# Varying a Nanobody Against the Regulatory Protein MunI

The target is the bacterial regulatory protein MunI: MNKQTDLILIGEQIRKIRKEKGFSQEGFANFIEMNRGYYGTVERGEANVTVLNLLKILKGLDTTPNELFPPTTYRAKKNIG

The starting nanobody, numbered sequentially along its chain, is: QVQLVESGGGLVQPGGSLRLSCAASGFSFSSSDSYNMGWFRQAPGQGLEAVAAITRYLGTAYYADSVKGRFTISRDNSKNTLYLQMNSLRAEDTAVYYCAANKFMGALLRGNADYWGQGTLVTVSS

Co-folded model of the target and the binder:
Amino acid sequence: MNKQTDLILIGEQIRKIRKEKGFSQEGFANFIEMNRGYYGTVERGEANVTVLNLLKILKGLDTTPNELFPPTTYRAKKNIG
Amino acid sequence: QVQLVESGGGLVQPGGSLRLSCAASGFSFSSSDSYNMGWFRQAPGQGLEAVAAITRYLGTAYYADSVKGRFTISRDNSKNTLYLQMNSLRAEDTAVYYCAANKFMGALLRGNADYWGQGTLVTVSS
Repeated sequence: MNKQTDLILIGEQIRKIRKEKGFSQEGFANFIEMNRGYYGTVERGEANVTVLNLLKILKGLDTTPNELFPPTTYRAKKNIG
Repeated sequence: QVQLVESGGGLVQPGGSLRLSCAASGFSFSSSDSYNMGWFRQAPGQGLEAVAAITRYLGTAYYADSVKGRFTISRDNSKNTLYLQMNSLRAEDTAVYYCAANKFMGALLRGNADYWGQGTLVTVSS
């Protein structure tokens, strides 16, 4: 459930940036050499996207990970002692 | 005020190599106000074809299937110049080559550009 929400948020941000860059879904999938059907599942938050596929998408969008990941799901490493 | 000026075209034998340059002015490749850039070509009696393009920040490259493995797009930020290295040239590569810039990569790949150069002629002939 919560992992599904994170994937949906990432997918929605990918879609937003893709549109801002002037790509159709098919045109972007072709640009980054990714299967169009699979790419569609990433945008809809249905795929548990791999890190390597996410990097491929980021390079195609010409953007950084900070633009895709939801805020504050990450915590600083806990100090021991 | 943005200007793109191509150079490096000429006559070359099949199998030969040629390097095109596109000197950009009116913006800097290093600035946040940069452009996605590309090379297009038009053979006599044919439409405009996207050859290669490069994204403005990360430098992610696109190549048309007809030139993959033979052509390399690159840029030198210090000289504000875009390059197209063309190897293993064929007669069908004969065309006028244009440098182009657009803020939107998707639009650029469809042949829409905010700025175009004047073009440089490449002739591949025995």

Every structure and binding effect described here is predicted by computation, not measured.

## The CDR2 and CDR3 loops

The first candidate makes two mutations in the starting nanobody, L58->H and L109->G. For binding to the target, the pair is predicted to be strongly detrimental. In the parent, meaning the best design so far, binder L58 rests against target D62 and hydrogen-bonds to it through the backbone, while binder L109 covers target F23 and F31. The candidate has no reliable modelled pose. Stripping a leucine from two aromatic rings is a plausible cost, but the effects of the two mutations cannot be separated.

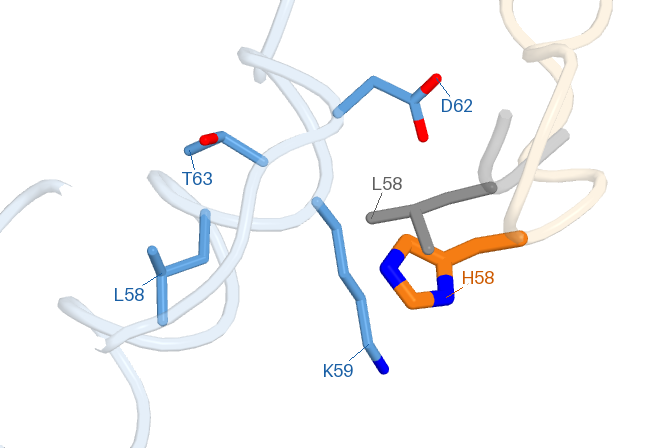
L58->H near target L58, K59, D62 and T63, with the old side chain gray, the new one orange and target residues blue. Dashes in these pictures mark polar contacts in a single prediction; a bond that most other predictions lack is treated as absent in the text.

The predicted affinity conferred by F104->Y with G106->M, both in CDR3, trails far behind that of the parent. Binder F104 lies against target K21, and binder G106 shares a backbone-to-backbone hydrogen bond with the same lysine. Such a close approach may leave little room for methionine, although the candidate's placement is uncertain and the tyrosine could also contribute.

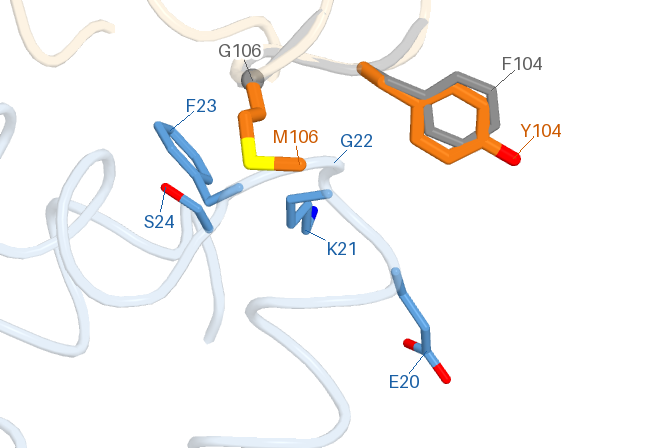
F104->Y and G106->M overlaid on the parent's pose, beside target E20 through S24.

Next comes Y57->L in CDR2, which is predicted to bind more tightly than the parent. Leucine sits against target D62 and keeps a backbone hydrogen bond to it, just as tyrosine does. The smaller side chain may fit more comfortably, but the contacts do not explain the gain. This candidate becomes the parent.

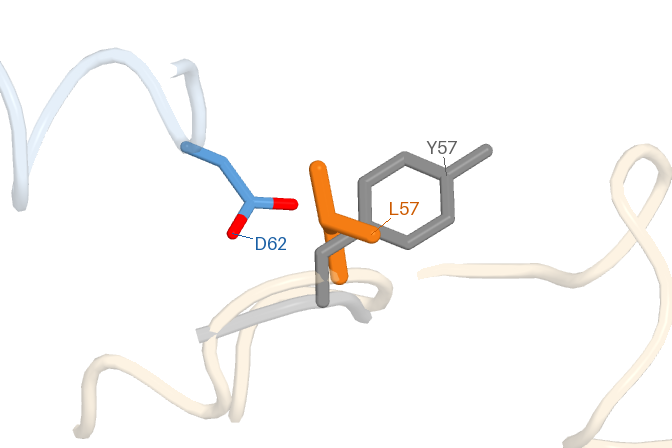
Y57->L beside target D62.

Predicted affinity for the T60->E variant goes down sharply. In the parent, this CDR2 threonine leans on target K59 and hydrogen-bonds to its backbone; with glutamate, no dependable complex emerges. An acid near a lysine may look attractive, but glutamate is longer, cannot donate a hydrogen bond as a hydroxyl can, and is costly to bury. Any of these could outweigh the attraction.

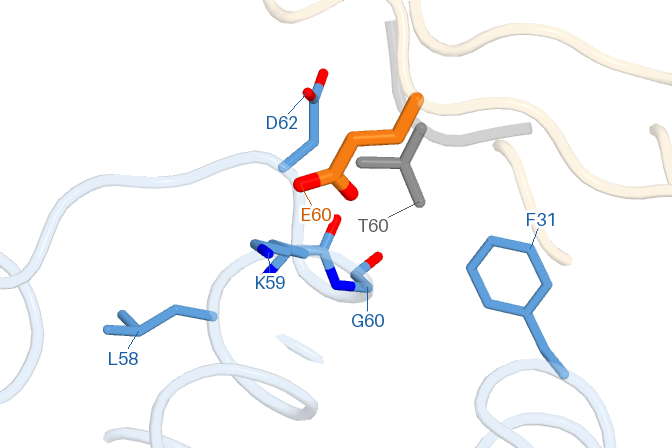
T60->E superimposed on the parent's pose, among target F31, K59, G60 and D62.

The CDR2 mutation Y62->L is expected to be highly detrimental to binding. Binder Y62 packs against target F31, whereas the leucine variant cannot be placed with confidence. Leucine is hydrophobic too, so the result suggests that this contact depends on the reach or flat face of an aromatic ring. The same substitution thus has opposite effects at binder positions 57 and 62.

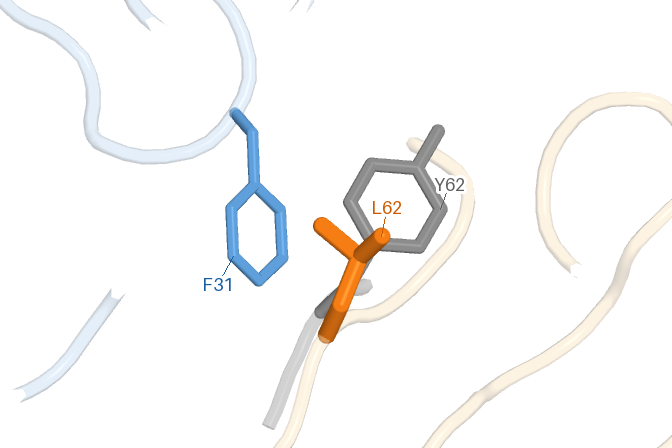
Y62->L next to target F31.

## Backbone contacts and their neighbors

The computed affinity conferred by G106->F falls far short of the parent's. The parent's glycine bonds to the backbone of target K21, but the candidate finds no convincing binding arrangement. Here the mutation at 106 stands alone, so the loss belongs to it. A bulky ring probably holds the two backbones apart, or disfavors a loop shape that glycine adopts easily.

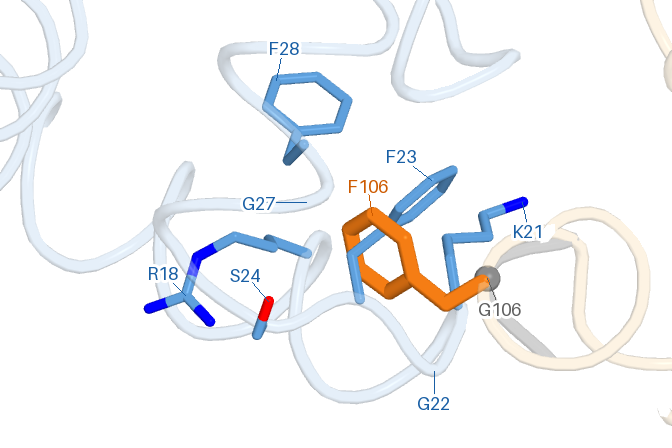
G106->F overlaid on the parent's pose, with nearby target residues including K21, G22, F23 and F28.

With L58->P, modelled binding is much looser than in the parent. Binder L58 meets target D62 through both packing and a backbone hydrogen bond, and the proline variant has no trustworthy pose for comparison. Backbone bonds often survive a change of side chain, but proline lacks the amide hydrogen that an aspartate would accept. It may also distort CDR2.

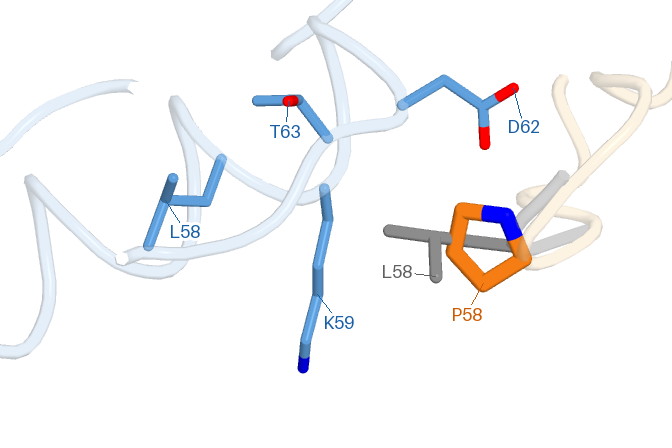
Binder L58->P set on the parent's pose, near target L58, K59, D62 and T63.

Predicted affinity for the A107->W variant drops steeply. This CDR3 alanine only grazes target K21 and G22, which might seem to invite a larger residue. With tryptophan, however, the nanobody's position becomes uncertain. Light contact need not mean spare room, and the indole probably crowds either the target or its own loop.

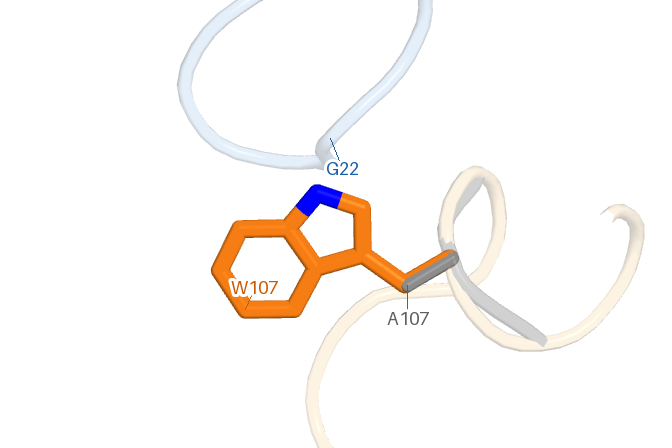
A107->W superimposed on the parent's pose, beside target G22.

At the same position, A107->Y is predicted to be very damaging to binding. Alanine's light touch on target K21 and G22 again gives way to a poorly defined complex. Two different aromatics faring alike points to bulk as the likely problem, although smaller replacements are untested.

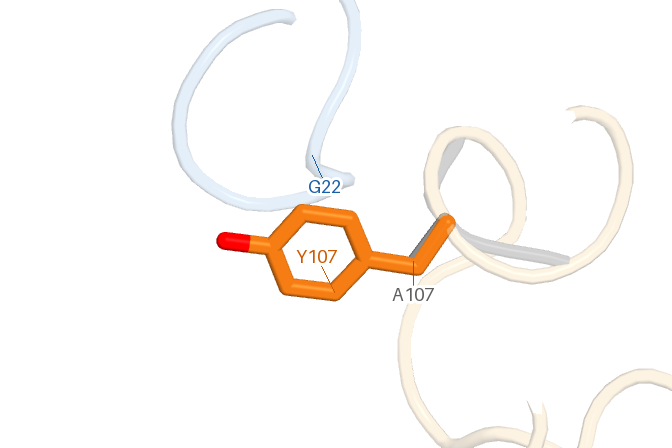
A107->Y superimposed on the parent's pose, beside target G22.

## Around target K21 and F31

The modelled affinity conferred by A61->T in CDR2 with F104->I in CDR3 exceeds that of the parent. Threonine, like alanine, only brushes target F31, and isoleucine takes over the packing against target K21. Binder M105 loses its backbone hydrogen bond to that lysine, so an improvement need not preserve every bond. Isoleucine may suit the lysine's aliphatic stem, but neither mutation can be credited alone. Both are carried forward in the new parent.

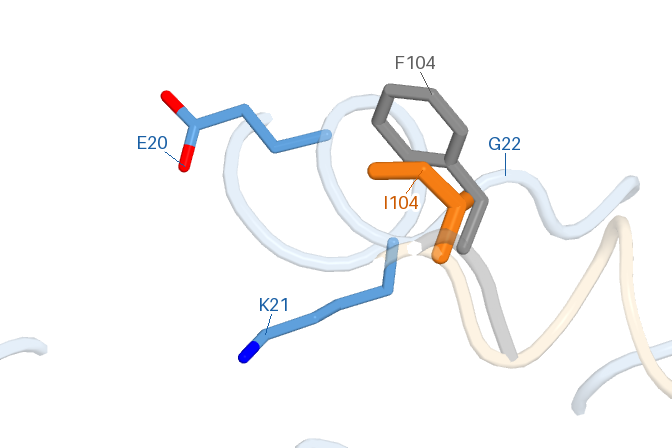
F104->I beside target E20, K21 and G22.

The next candidate, T60->H, is about level with the parent in predicted binding. Threonine's hydrogen bond to the backbone of target K59 is replaced by one from histidine to the backbone of target F31, and the ring lies against target F31, K59 and G60. Binder T55 also gains contact with target F31, and binder L58 with target K59. The broader contact brings no clear advantage, so T60 stays.

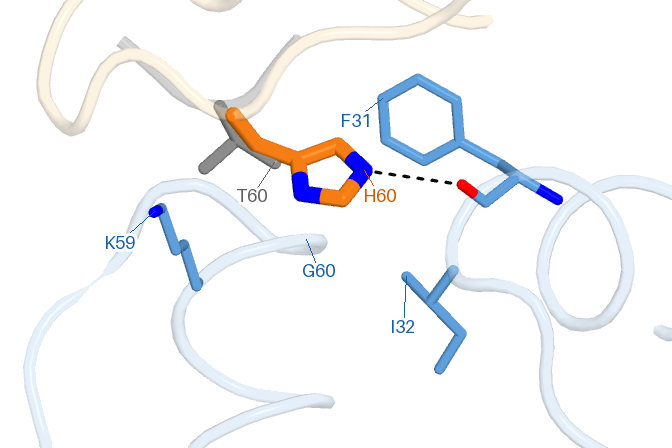
T60->H among target F31, I32, K59 and G60.

Predicted affinity for the variant combining Y62->F and G106->D goes down greatly. The parent uses these positions to pack against target F31 and bond to the backbone of target K21; the candidate's pose is too uncertain to interpret. Phenylalanine preserves the ring, whereas aspartate adds bulk and charge where the backbones meet. Given the result for G106->F, aspartate is the likelier cause, though a role for the tyrosine hydroxyl is not excluded.

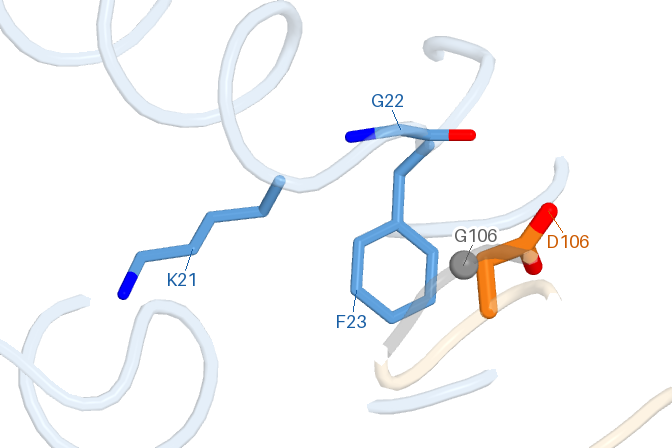
G106->D near target K21, G22 and F23.

For binding to the target, R110->Q in CDR3 is predicted to be roughly neutral. Arginine hydrogen-bonds to the backbone of target G22, while glutamine makes no persistent contact. Elsewhere, binder R56 comes close to the similarly charged target K21. The lost bond appears to be worth little, perhaps because water readily replaces it. The parent keeps R110.

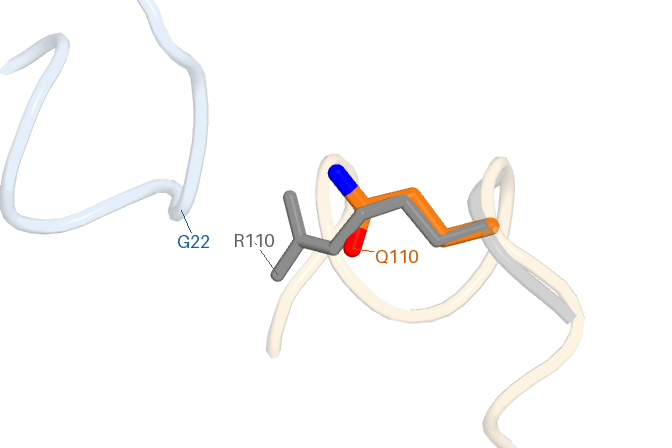
R110->Q beside target G22.

The expected affinity conferred by M105->D lies far below that of the parent. This CDR3 methionine nestles against target F23 and F31, and without it no well-defined complex is predicted. A flexible, nonpolar chain suits such an aromatic surface. Aspartate is shorter and would probably have to shed water with no partner for its charge.

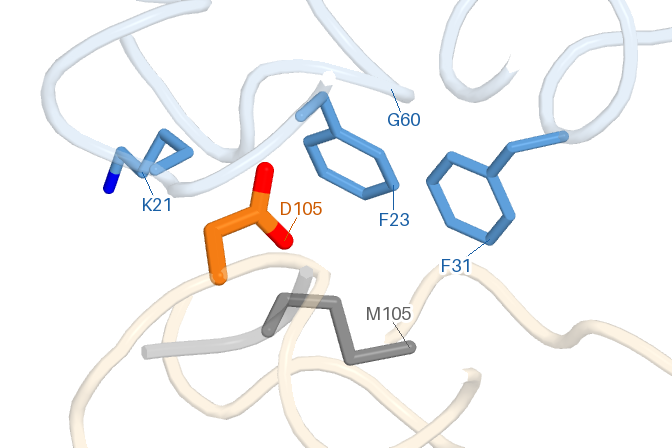
M105->D overlaid on the parent's pose, among target K21, F23, F31 and G60.

## Target D62 and the flanks of the aromatic patch

With R56->S in CDR2, binding is predicted to be looser than in the parent. Serine keeps the backbone hydrogen bond to target D62 and adds one from its side chain, while binder L58 gains contact with target K59. These additions do not explain the decline. One possibility is that arginine's positive charge favors the acidic D62 even without a direct salt bridge.

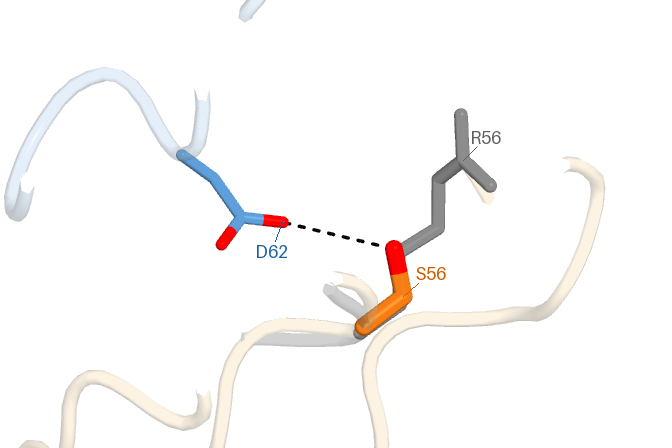
R56->S next to target D62.

Computed affinity for the R110->Y variant falls markedly. The hydrogen bond to the backbone of target G22 disappears, and tyrosine merely skims target S24. Glutamine gives up the same bond at little cost, so that loss is an insufficient explanation. More likely, the rigid ring is hard to accommodate where a flexible polar chain is tolerated.

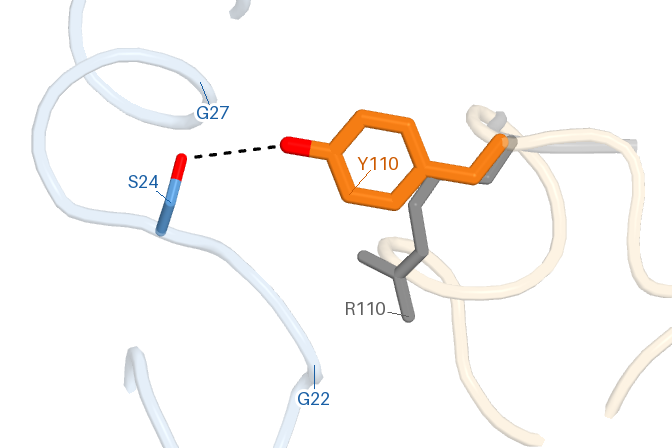
R110->Y near target G22, S24 and G27.

Together, L57->Y and T60->L are predicted to be detrimental to binding. The restored tyrosine makes the same contacts with target D62 as leucine. Binder L60 lies against target F31 and K59 but lacks threonine's hydrogen bond, and binder L58 gains contact with target K59. The mutation at 57 reverses an earlier improvement and could account for the decline, so the effect of L60 remains unresolved.

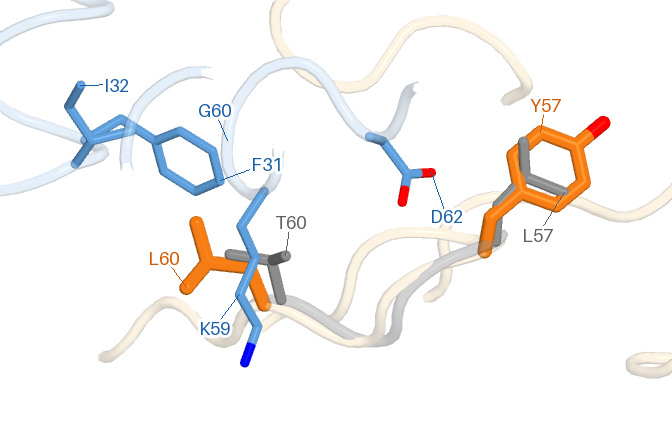
L57->Y and T60->L with target F31, I32, K59, G60 and D62.

Predicted affinity for the T61->I variant stays about the same. Either side chain makes only glancing contact with target F31, although binder T60 now settles against that ring. The hydroxyl at 61 therefore seems dispensable. The mutation is not carried forward.

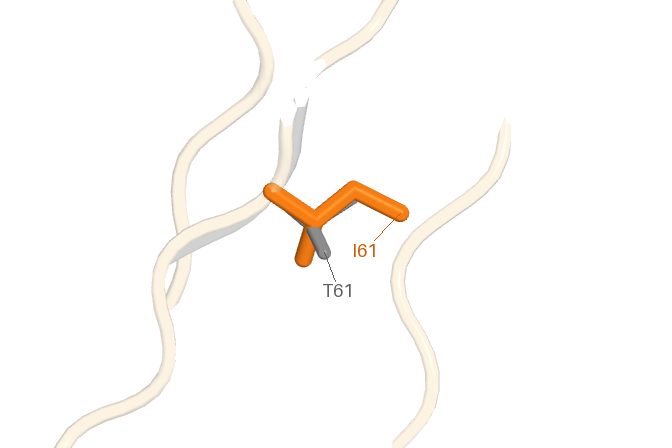
T61->I, with no target residue close enough to be drawn.

## The whole interface

The best design carries Y57->L, A61->T and F104->I. Its interface is modelled with confidence, and its predicted binding is far better than that of the starting nanobody.

Its sequence is: QVQLVESGGGLVQPGGSLRLSCAASGFSFSSSDSYNMGWFRQAPGQGLEAVAAITRLLGTTYYADSVKGRFTISRDNSKNTLYLQMNSLRAEDTAVYYCAANKIMGALLRGNADYWGQGTLVTVSS

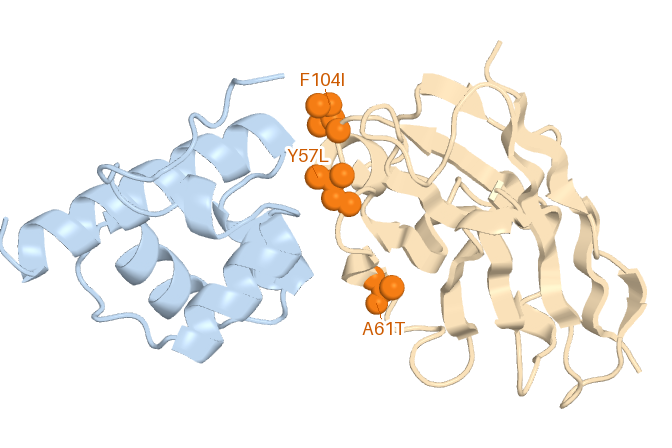
The final complex, with the target pale blue, the binder pale orange and the side chains that differ from the start shown as orange spheres.

The predictions favor a binder that covers target F23 and F31 with hydrophobic side chains: methionine at 105, an aromatic ring at 62 and probably leucine at 109, which is changed only as part of a pair. Beside target K21 and G22, they favor a compact CDR3, with glycine at 106 and alanine at 107. Binder I104 provides the packing against K21 and is favored in combination with T61.

Around target D62, the favored CDR2 offers a hydrogen bond from T55 and backbone bonds from positions 56 to 58. Side chains still matter there, with arginine preferred to serine at 56 and leucine to tyrosine at 57. Binder position 60 accepts threonine or histidine, each able to hydrogen-bond to the target backbone. Framework K68 forms a salt bridge with target E33, though its contribution is untested. There is some latitude at binder position 61, which tolerates isoleucine, and at 110, which tolerates glutamine.

The predictions argue against acidic residues at binder positions 60 and 105, proline at 58, leucine at 62, aromatic bulk at 107 or 110, and replacing the glycine at 106.